Designing a minibinder against a HIT family protein

The target is a HIT family protein from Bacteria candidate phyla.

Target sequence: MESCIFCHIAKKKIPSEVIYEDKDLIAILDIAPVHLGHTLIISKKHYPNILKTPEKILAKMVALGKKIGKKQLEALGAHGFNLTSNTHPAAGQSVMHVHFHIIPRYEKDGLKSWRQKKYKPGEAEKIAKKLQLN

Starting binder sequence: MSRRLRRFMRRFLRDTLGGYYSFRARERGGYVELSARGRSLRVPVKPDPTEAEVLRILWMFLMRLE

Predicted structure:
């Protein structure tokens, strides 16, 4: 894709710091990291988001995320890590090519959690019924 | 930077963001200035940047939106 940054990275047209590569995936440092070592796992083929990505590829991406997160704990002394993928612009996706963020986290690093809501009586049961997969 | 490269930068952002967000992109006084969704980036650029250098600036901006 001519207007996709991650396609250009996968084709080596944009210099990046590569952590891992195979025929399906490339993992690179984020150019705008949350913390040093913030990593992007990117599919080599262009899939717009997780909904359009083959499950076999998603499984590889998550498994690689586990390995990279472990390296963040061991080599960077991170106290935890996030493994996230944003789907659609409302969730913060800005590049429409499936990628996972692996973000090292530290105690008291000042990053805040999402604001929380409460269910009204009976509301949780109604929502659960709508989301039931079986 | 050249007129061709400025057009490339704007077209790239239009193709990436134009279906979702309005944006601004200009090169002035040795800087590239980009903004969308209340976020902005202003970074220095040499007079004759390569396409790869412009793409890295675009990458930095797009990650700032995430």
């Amino acid at each position: 894709m001519e207007s996709c940054i991650f396609c250009h990275i996968a084709k080596k047209k944009i210099p990046s710091e590569v952590i891992y590569e195979d025929k399906d995936l490339i993992a690179i440092l984020d150019i705008a990291p949350v913390h040093l070592g913030h990593t992007l796992i990117i599919s080599k083929k262009h899939y717009p988001n997780i909904l359009k990505t083959p499950e076999k590829i998603l499984a590889k991406m998550v498994a690689l995320g586990k390995k990279i997160g472990k390296k963040q704990l061991e080599a960077l002394g991170a106290h935890g890590f996030n493994l996230t993928s944003n789907t659609h612009p409302a969730a913060g996706q800005s590049v429409m090519h499936v990628h996972f963020h692996i973000i090292p986290r530290y105690e008291k690093d000042g990053l805040k959690s999402w604001r929380q809501k409460k269910y009204k009586p009976g509301e949780a049961e109604k929502i659960a019924k709508k989301l039931q997969l079986n | 930077m050249s007129r061709r490269l400025r057009r490339f930068m704007r077209r790239f952002l239009r193709d990436t963001l134009g279906g979702y967000y309005s944006f601004r992109a200009r090169e002035r006084g040795g800087y590239v200035e980009l903004s969308a969704r209340g976020r902005s980036l202003r970074v220095p650029v040499k007079p004759d940047p390569t396409e790869a250098e412009v793409l890295r600036i675009l990458w930095m901006f797009l990650m700032r939106l995430e």

Every structure here, and every gain, loss or tie in binding, is a computed estimate rather than a measurement.

1. Q: Is it correct that the T16Y, W59M, E66N variant outperforms the baseline, for now the starting design? A: Incorrect; it is predicted to underperform badly. It cannot be placed reliably on the target, so only the old contacts offer clues. W59, on the binder's second helix, lies against target I5, I9, I14, I28 and I31. The binder's terminal E66 hydrogen-bonds to target S94, H99 and H101, and its first-helix T16 to the target's S3 backbone. Any of these could be essential, and the baseline stays.

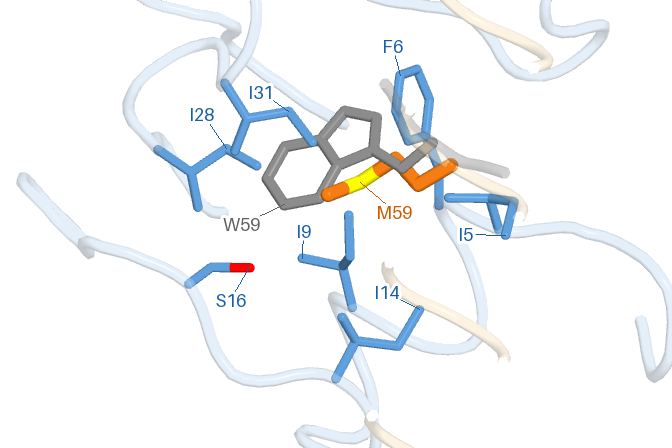
W59M beside target I5, I9, I14, I28 and I31, with the old side chain gray, the new one orange and target residues blue. Here and below, any dashes link polar atoms that lie close in one sampled model; some don't hold up in repeat predictions, and the text doesn't count them.

2. Q: If M60R and L62Y go into the binder, is the complex more or less stable? A: More stable, as modelled. On the second helix, Y62 keeps leucine's backbone hydrogen bond to target S94 and its contact with V95, while also reaching I5. R60 only grazes target I31, where methionine rested, and A32. The added nonpolar contact may help, though neither swap is tested alone. Both enter the baseline.

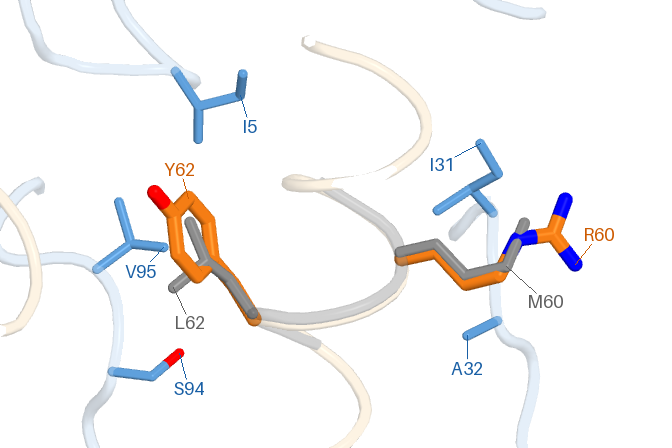
L62Y and M60R with target I5, I31, A32, S94 and V95.

3. Q: Suppose Y21F and Y62F are swapped in. Is that an upgrade for binding? A: No, the prediction is a wash. In a binder loop, F21 still leans on target P89 but loses the hydrogen bond to the Q93 backbone. F62 keeps the contacts of Y62. Neither hydroxyl seems to add much, and the baseline is unchanged.

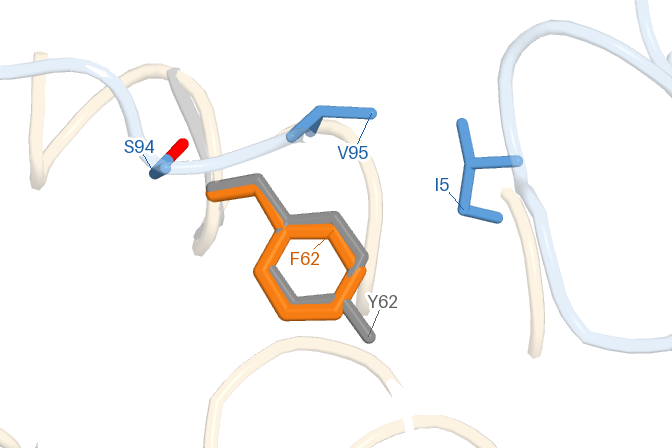
Y62F with target I5, S94 and V95.

4. Q: Is it correct that Y21W outperforms the baseline? A: Incorrect; predicted performance is on par. Tryptophan stays against target P89 and trades the Q93 hydrogen bond for contact with S94. This loop position appears to accept various aromatic rings, which suit the nonpolar face of a proline. The baseline keeps Y21.

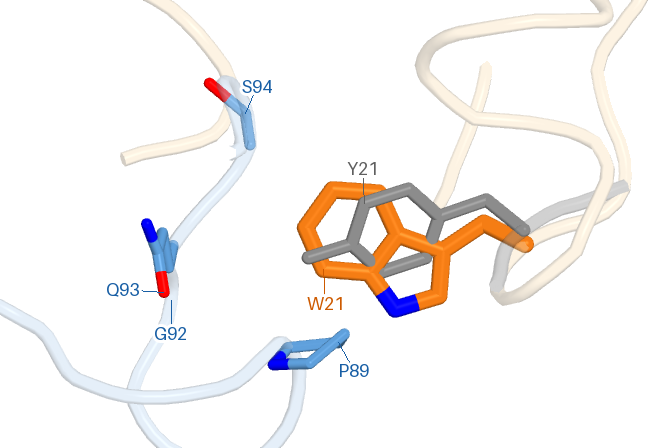
Y21W with target P89, G92, Q93 and S94.

5. Q: With R11F and L55Y, would the complex be more or less stable? A: Much less stable, by prediction. On the first helix, F11 gives up arginine's salt bridge to target E2 and finds no lasting partner. On the second, Y55 meets target I5, H8 and I14 as leucine did, but the binder shifts, and its F12 and D15 lose contacts near the target's N-terminus. The lost charge, the extra bulk or both may be responsible. Neither swap is kept.

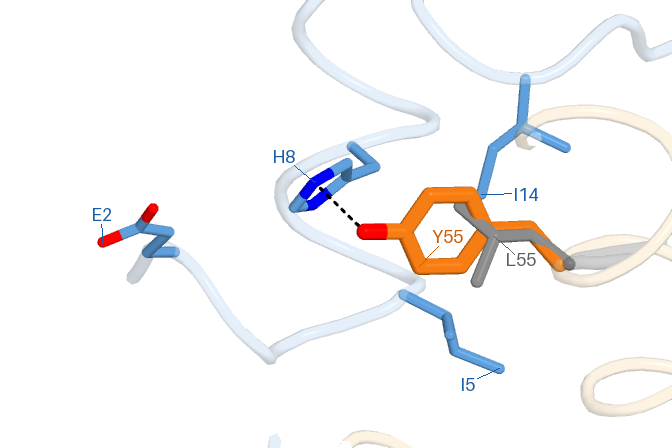
L55Y with target E2, I5, H8 and I14.

6. Q: Would swapping in Y21W, L55Q and Y62L be an upgrade? A: No, a large predicted downgrade. W21 sits as before. Q55 hydrogen-bonds to target H8, but both it and L62 lose touch with target I5. Binder F12 also comes away from target C4 and H8, and binder D15 loses its bond to S3. Since Y21W alone is neutral, a looser hold around the target's N-terminal helix is a plausible cause. The baseline stands.

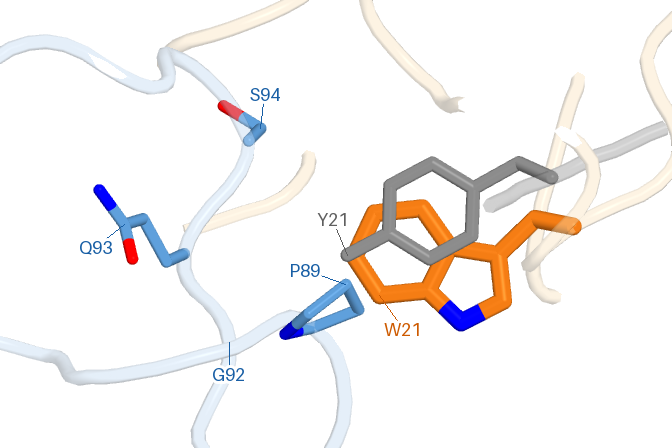
Y21W beside target P89, G92, Q93 and S94.

7. Q: Is it correct that F12S, L17V and Y62L together outperform the baseline? A: Correct; they are predicted to do better. On the first helix, the bulky F12 covered target S3, C4, I5 and H8, whereas S12 hydrogen-bonds to the S3 backbone. Binder D15 and T16 now meet target C4, and T16 bonds to the I5 backbone. V17 only brushes target S94 and M96, and L62 rests on S94 and V95. Removing the ring may let the helix settle closer, although the credit cannot be divided. All three swaps carry forward.

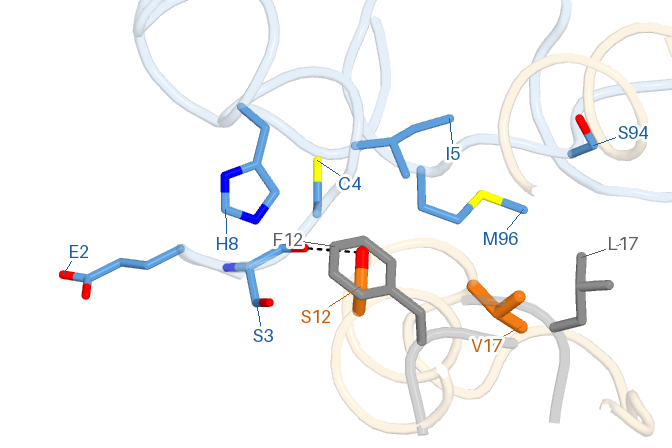
F12S and L17V with target S3, C4, I5, H8, S94 and M96.

8. Q: If V17G, L62M and E66L go in, is the complex more or less stable? A: Less stable in the model. Binder position 17 remains peripheral, and M62 adds contact with target I5. L66 lies along target P89 and G92 to S94, without glutamate's hydrogen bonds to S94, V95, H99 and H101. A hydrocarbon side chain is a poor match for that polar site, which may explain the decline, though glycine could also weaken the first helix. The swaps are dropped.

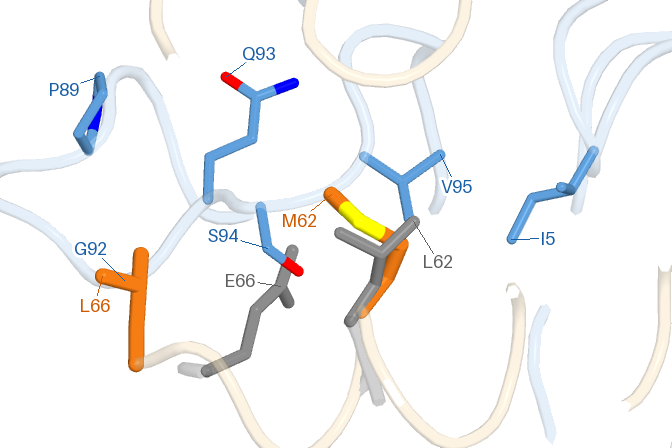
E66L and L62M with target I5, P89, Q93, S94 and V95, the old binder laid onto the new pose.

9. Q: Suppose T16F, R37V and L62V are introduced. Is that an upgrade? A: No, a steep computed downgrade. Binder T16 hydrogen-bonds to the target's I5 backbone and pairs main chain to main chain with M96; F16 does neither. In a binder loop, V37 loses arginine's contact and backbone bond with target P89. V62 keeps its backbone bond to target S94 but covers less of that loop. The lost hydrogen bonds are likely contributors, and the baseline is retained.

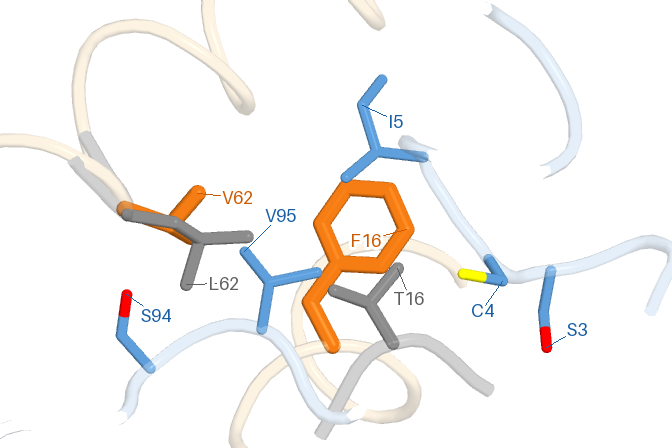
T16F and L62V with target S3, C4, I5, S94 and V95.

10. Q: Is it correct that the Y20F, Y21K variant outperforms the baseline? A: Incorrect; it is predicted to fall far short. In the binder's loop, F20 holds on to target P89 and M96 but loses H88. K21 makes no persistent contact, where tyrosine covered target P89, S94 and M96 and bonded to the S94 backbone. As other rings are tolerated at 21, the flexible, charged lysine is the likelier cause. Both tyrosines remain.

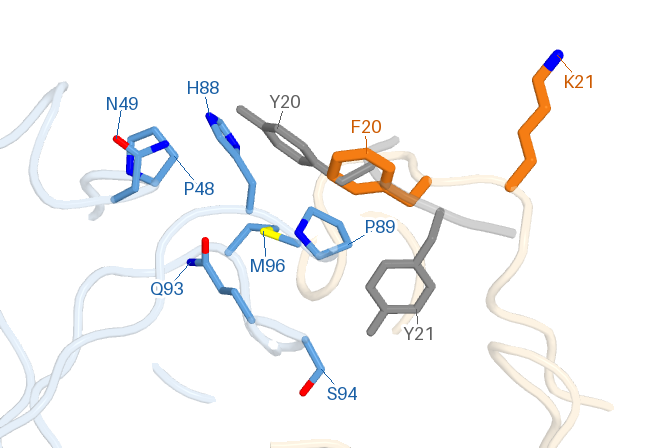
Y20F and Y21K with target H88, P89, S94 and M96.

11. Q: Would L65K make the complex more or less stable? A: Less stable, according to the prediction. L65, at the end of the second helix, rests against target S94, while lysine only skims it and G92. Binder W59 and M63 also lose contact with target D30. Leucine's compact nonpolar shape probably helps seat this helix, and it stays in the baseline.

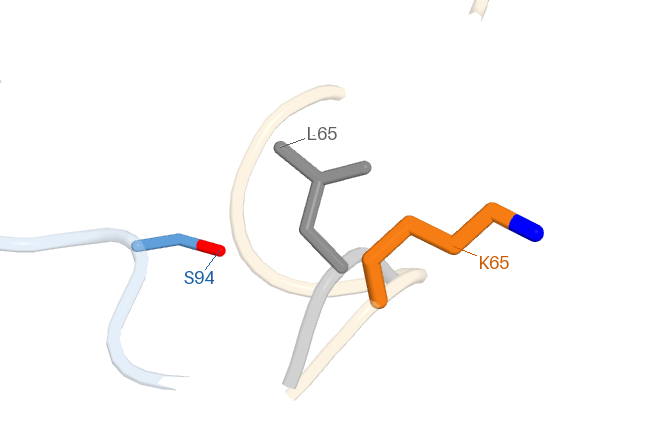
L65K with target S94.

12. Q: Is P49A an upgrade for binding? A: No, the modelled result is a wash. Neither proline nor alanine at this binder loop position has a lasting contact with the target, so little change is unsurprising. The baseline keeps P49.

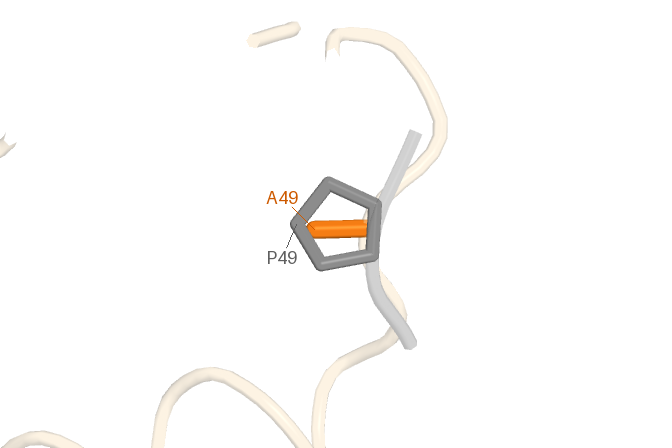
P49A, with no target residue near enough to draw.

13. Q: Is it correct that D15V with M63L outperforms the baseline? A: Incorrect; predicted binding is far weaker. On the first helix, V15 still touches target S3 and C4 but loses M1, including a backbone hydrogen bond. On the second, L63 keeps target D30 and L40 but no longer reaches F6 or V95. Aspartate's polarity, methionine's long, flexible reach or both may matter. Neither swap is adopted.

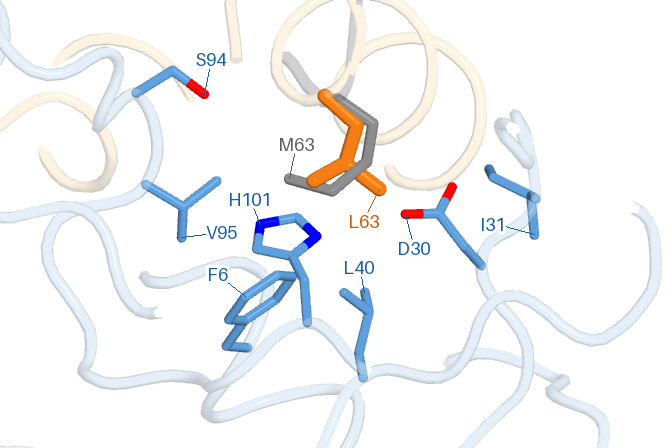
M63L with target F6, D30, L40 and V95.

14. Q: If L55Q goes in alone, is the complex more or less stable? A: More stable, as computed. Q55 preserves leucine's contacts with target H8 and I14, and adds hydrogen bonds to H8 and the S3 backbone. Binder R11 also gains a bond to target S3. The same swap was part of the poor variant in trial 6, which still had F12 and showed no bond from Q55 to S3. The smaller S12 may give the amide room to reach it. Q55 joins the baseline.

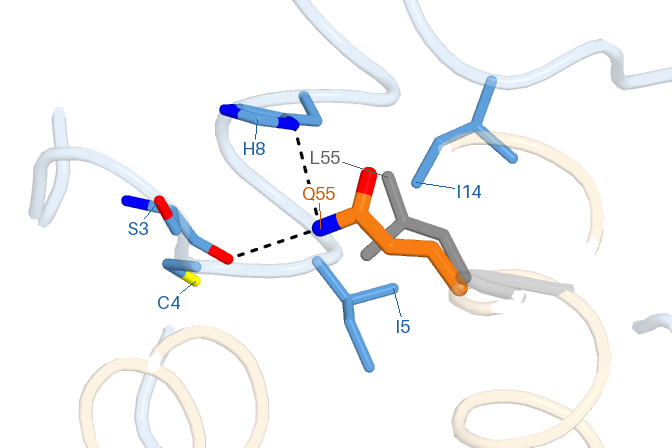
L55Q with target S3, C4, I5, H8 and I14.

15. Q: Suppose L62K, M63H and E66N are swapped in. Would that be an upgrade? A: No, a severe predicted downgrade, with no trustworthy bound structure. The swaps replace the binder's nonpolar contacts with target F6 and V95, along with the glutamate that bonds to H99 and H101. E66N also appears in the first trial, which likewise gives no reliable placement, but it is never isolated. The baseline holds.

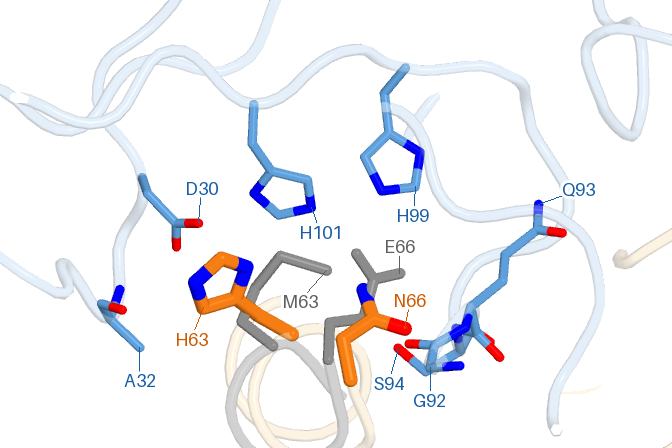
E66N and M63H with target D30, Q93, S94, H99 and H101, the variant laid onto the earlier design's pose.

16. Q: Is it correct that R11T, Q55Y and R60F outperform the baseline? A: Incorrect; they are predicted to underperform by a wide margin. T11 loses arginine's hydrogen bond to target S3. Y55 still bonds to target H8 but not to the S3 backbone, and binder S12 and D15 lose that backbone too. F60 lies against target I31 and A32, evidently without compensating. The unravelled bonding around S3 may explain the result, and the swaps are discarded.

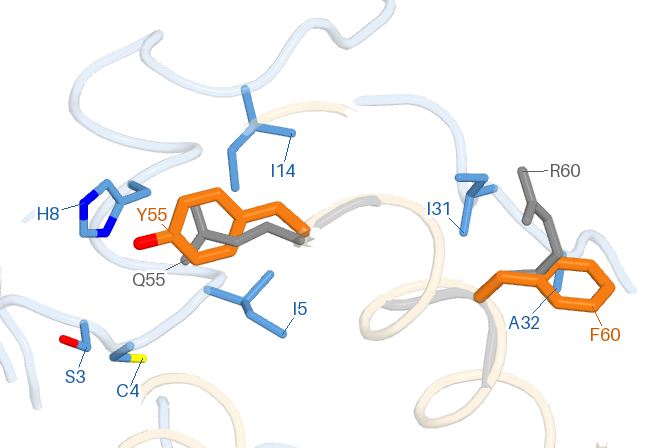
Q55Y and R60F with target S3, I5, H8, I14, I31 and A32.

The best design is the baseline from trial 14, carrying F12S, L17V, L55Q and M60R. It is predicted to bind far better than the start, with a confidently modelled interface.

Final binder sequence: MSRRLRRFMRRSLRDTVGGYYSFRARERGGYVELSARGRSLRVPVKPDPTEAEVQRILWRFLMRLE

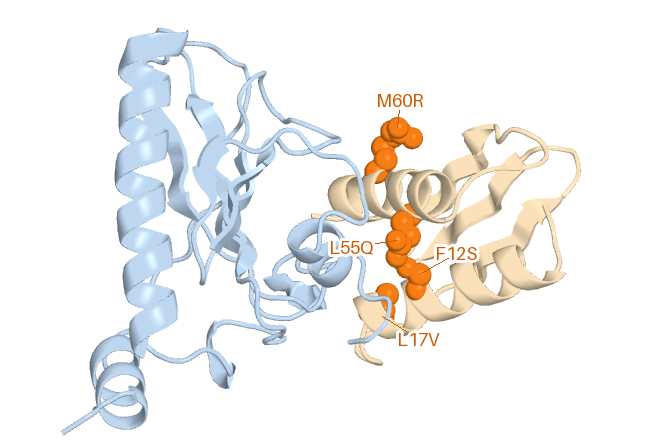
The final complex, target pale blue and binder pale orange, with side chains that differ from the start as orange spheres.

For this target, the predictions favor a nonpolar center with hydrogen bonds on either side. Binder W59 covers the target's I5, F6, I9, I14, I28 and I31, supported by M63, a leucine or aromatic at 62, and L65. Toward the target's N-terminus, they favor the polar set of binder R11, S12, D15, T16 and Q55, with glutamine helping in the background that has the small S12. On the other side, binder E66 bonds to target S94, H99 and H101, while binder Y20, R37 and an aromatic at 21 surround target P89.

The predictions disfavor lysine at binder position 65 and, probably, at 21. Variants that put aromatic rings at binder positions 11, 16 or 55, or that replace E66, also fare poorly, although those swaps always come with others and their individual costs remain uncertain.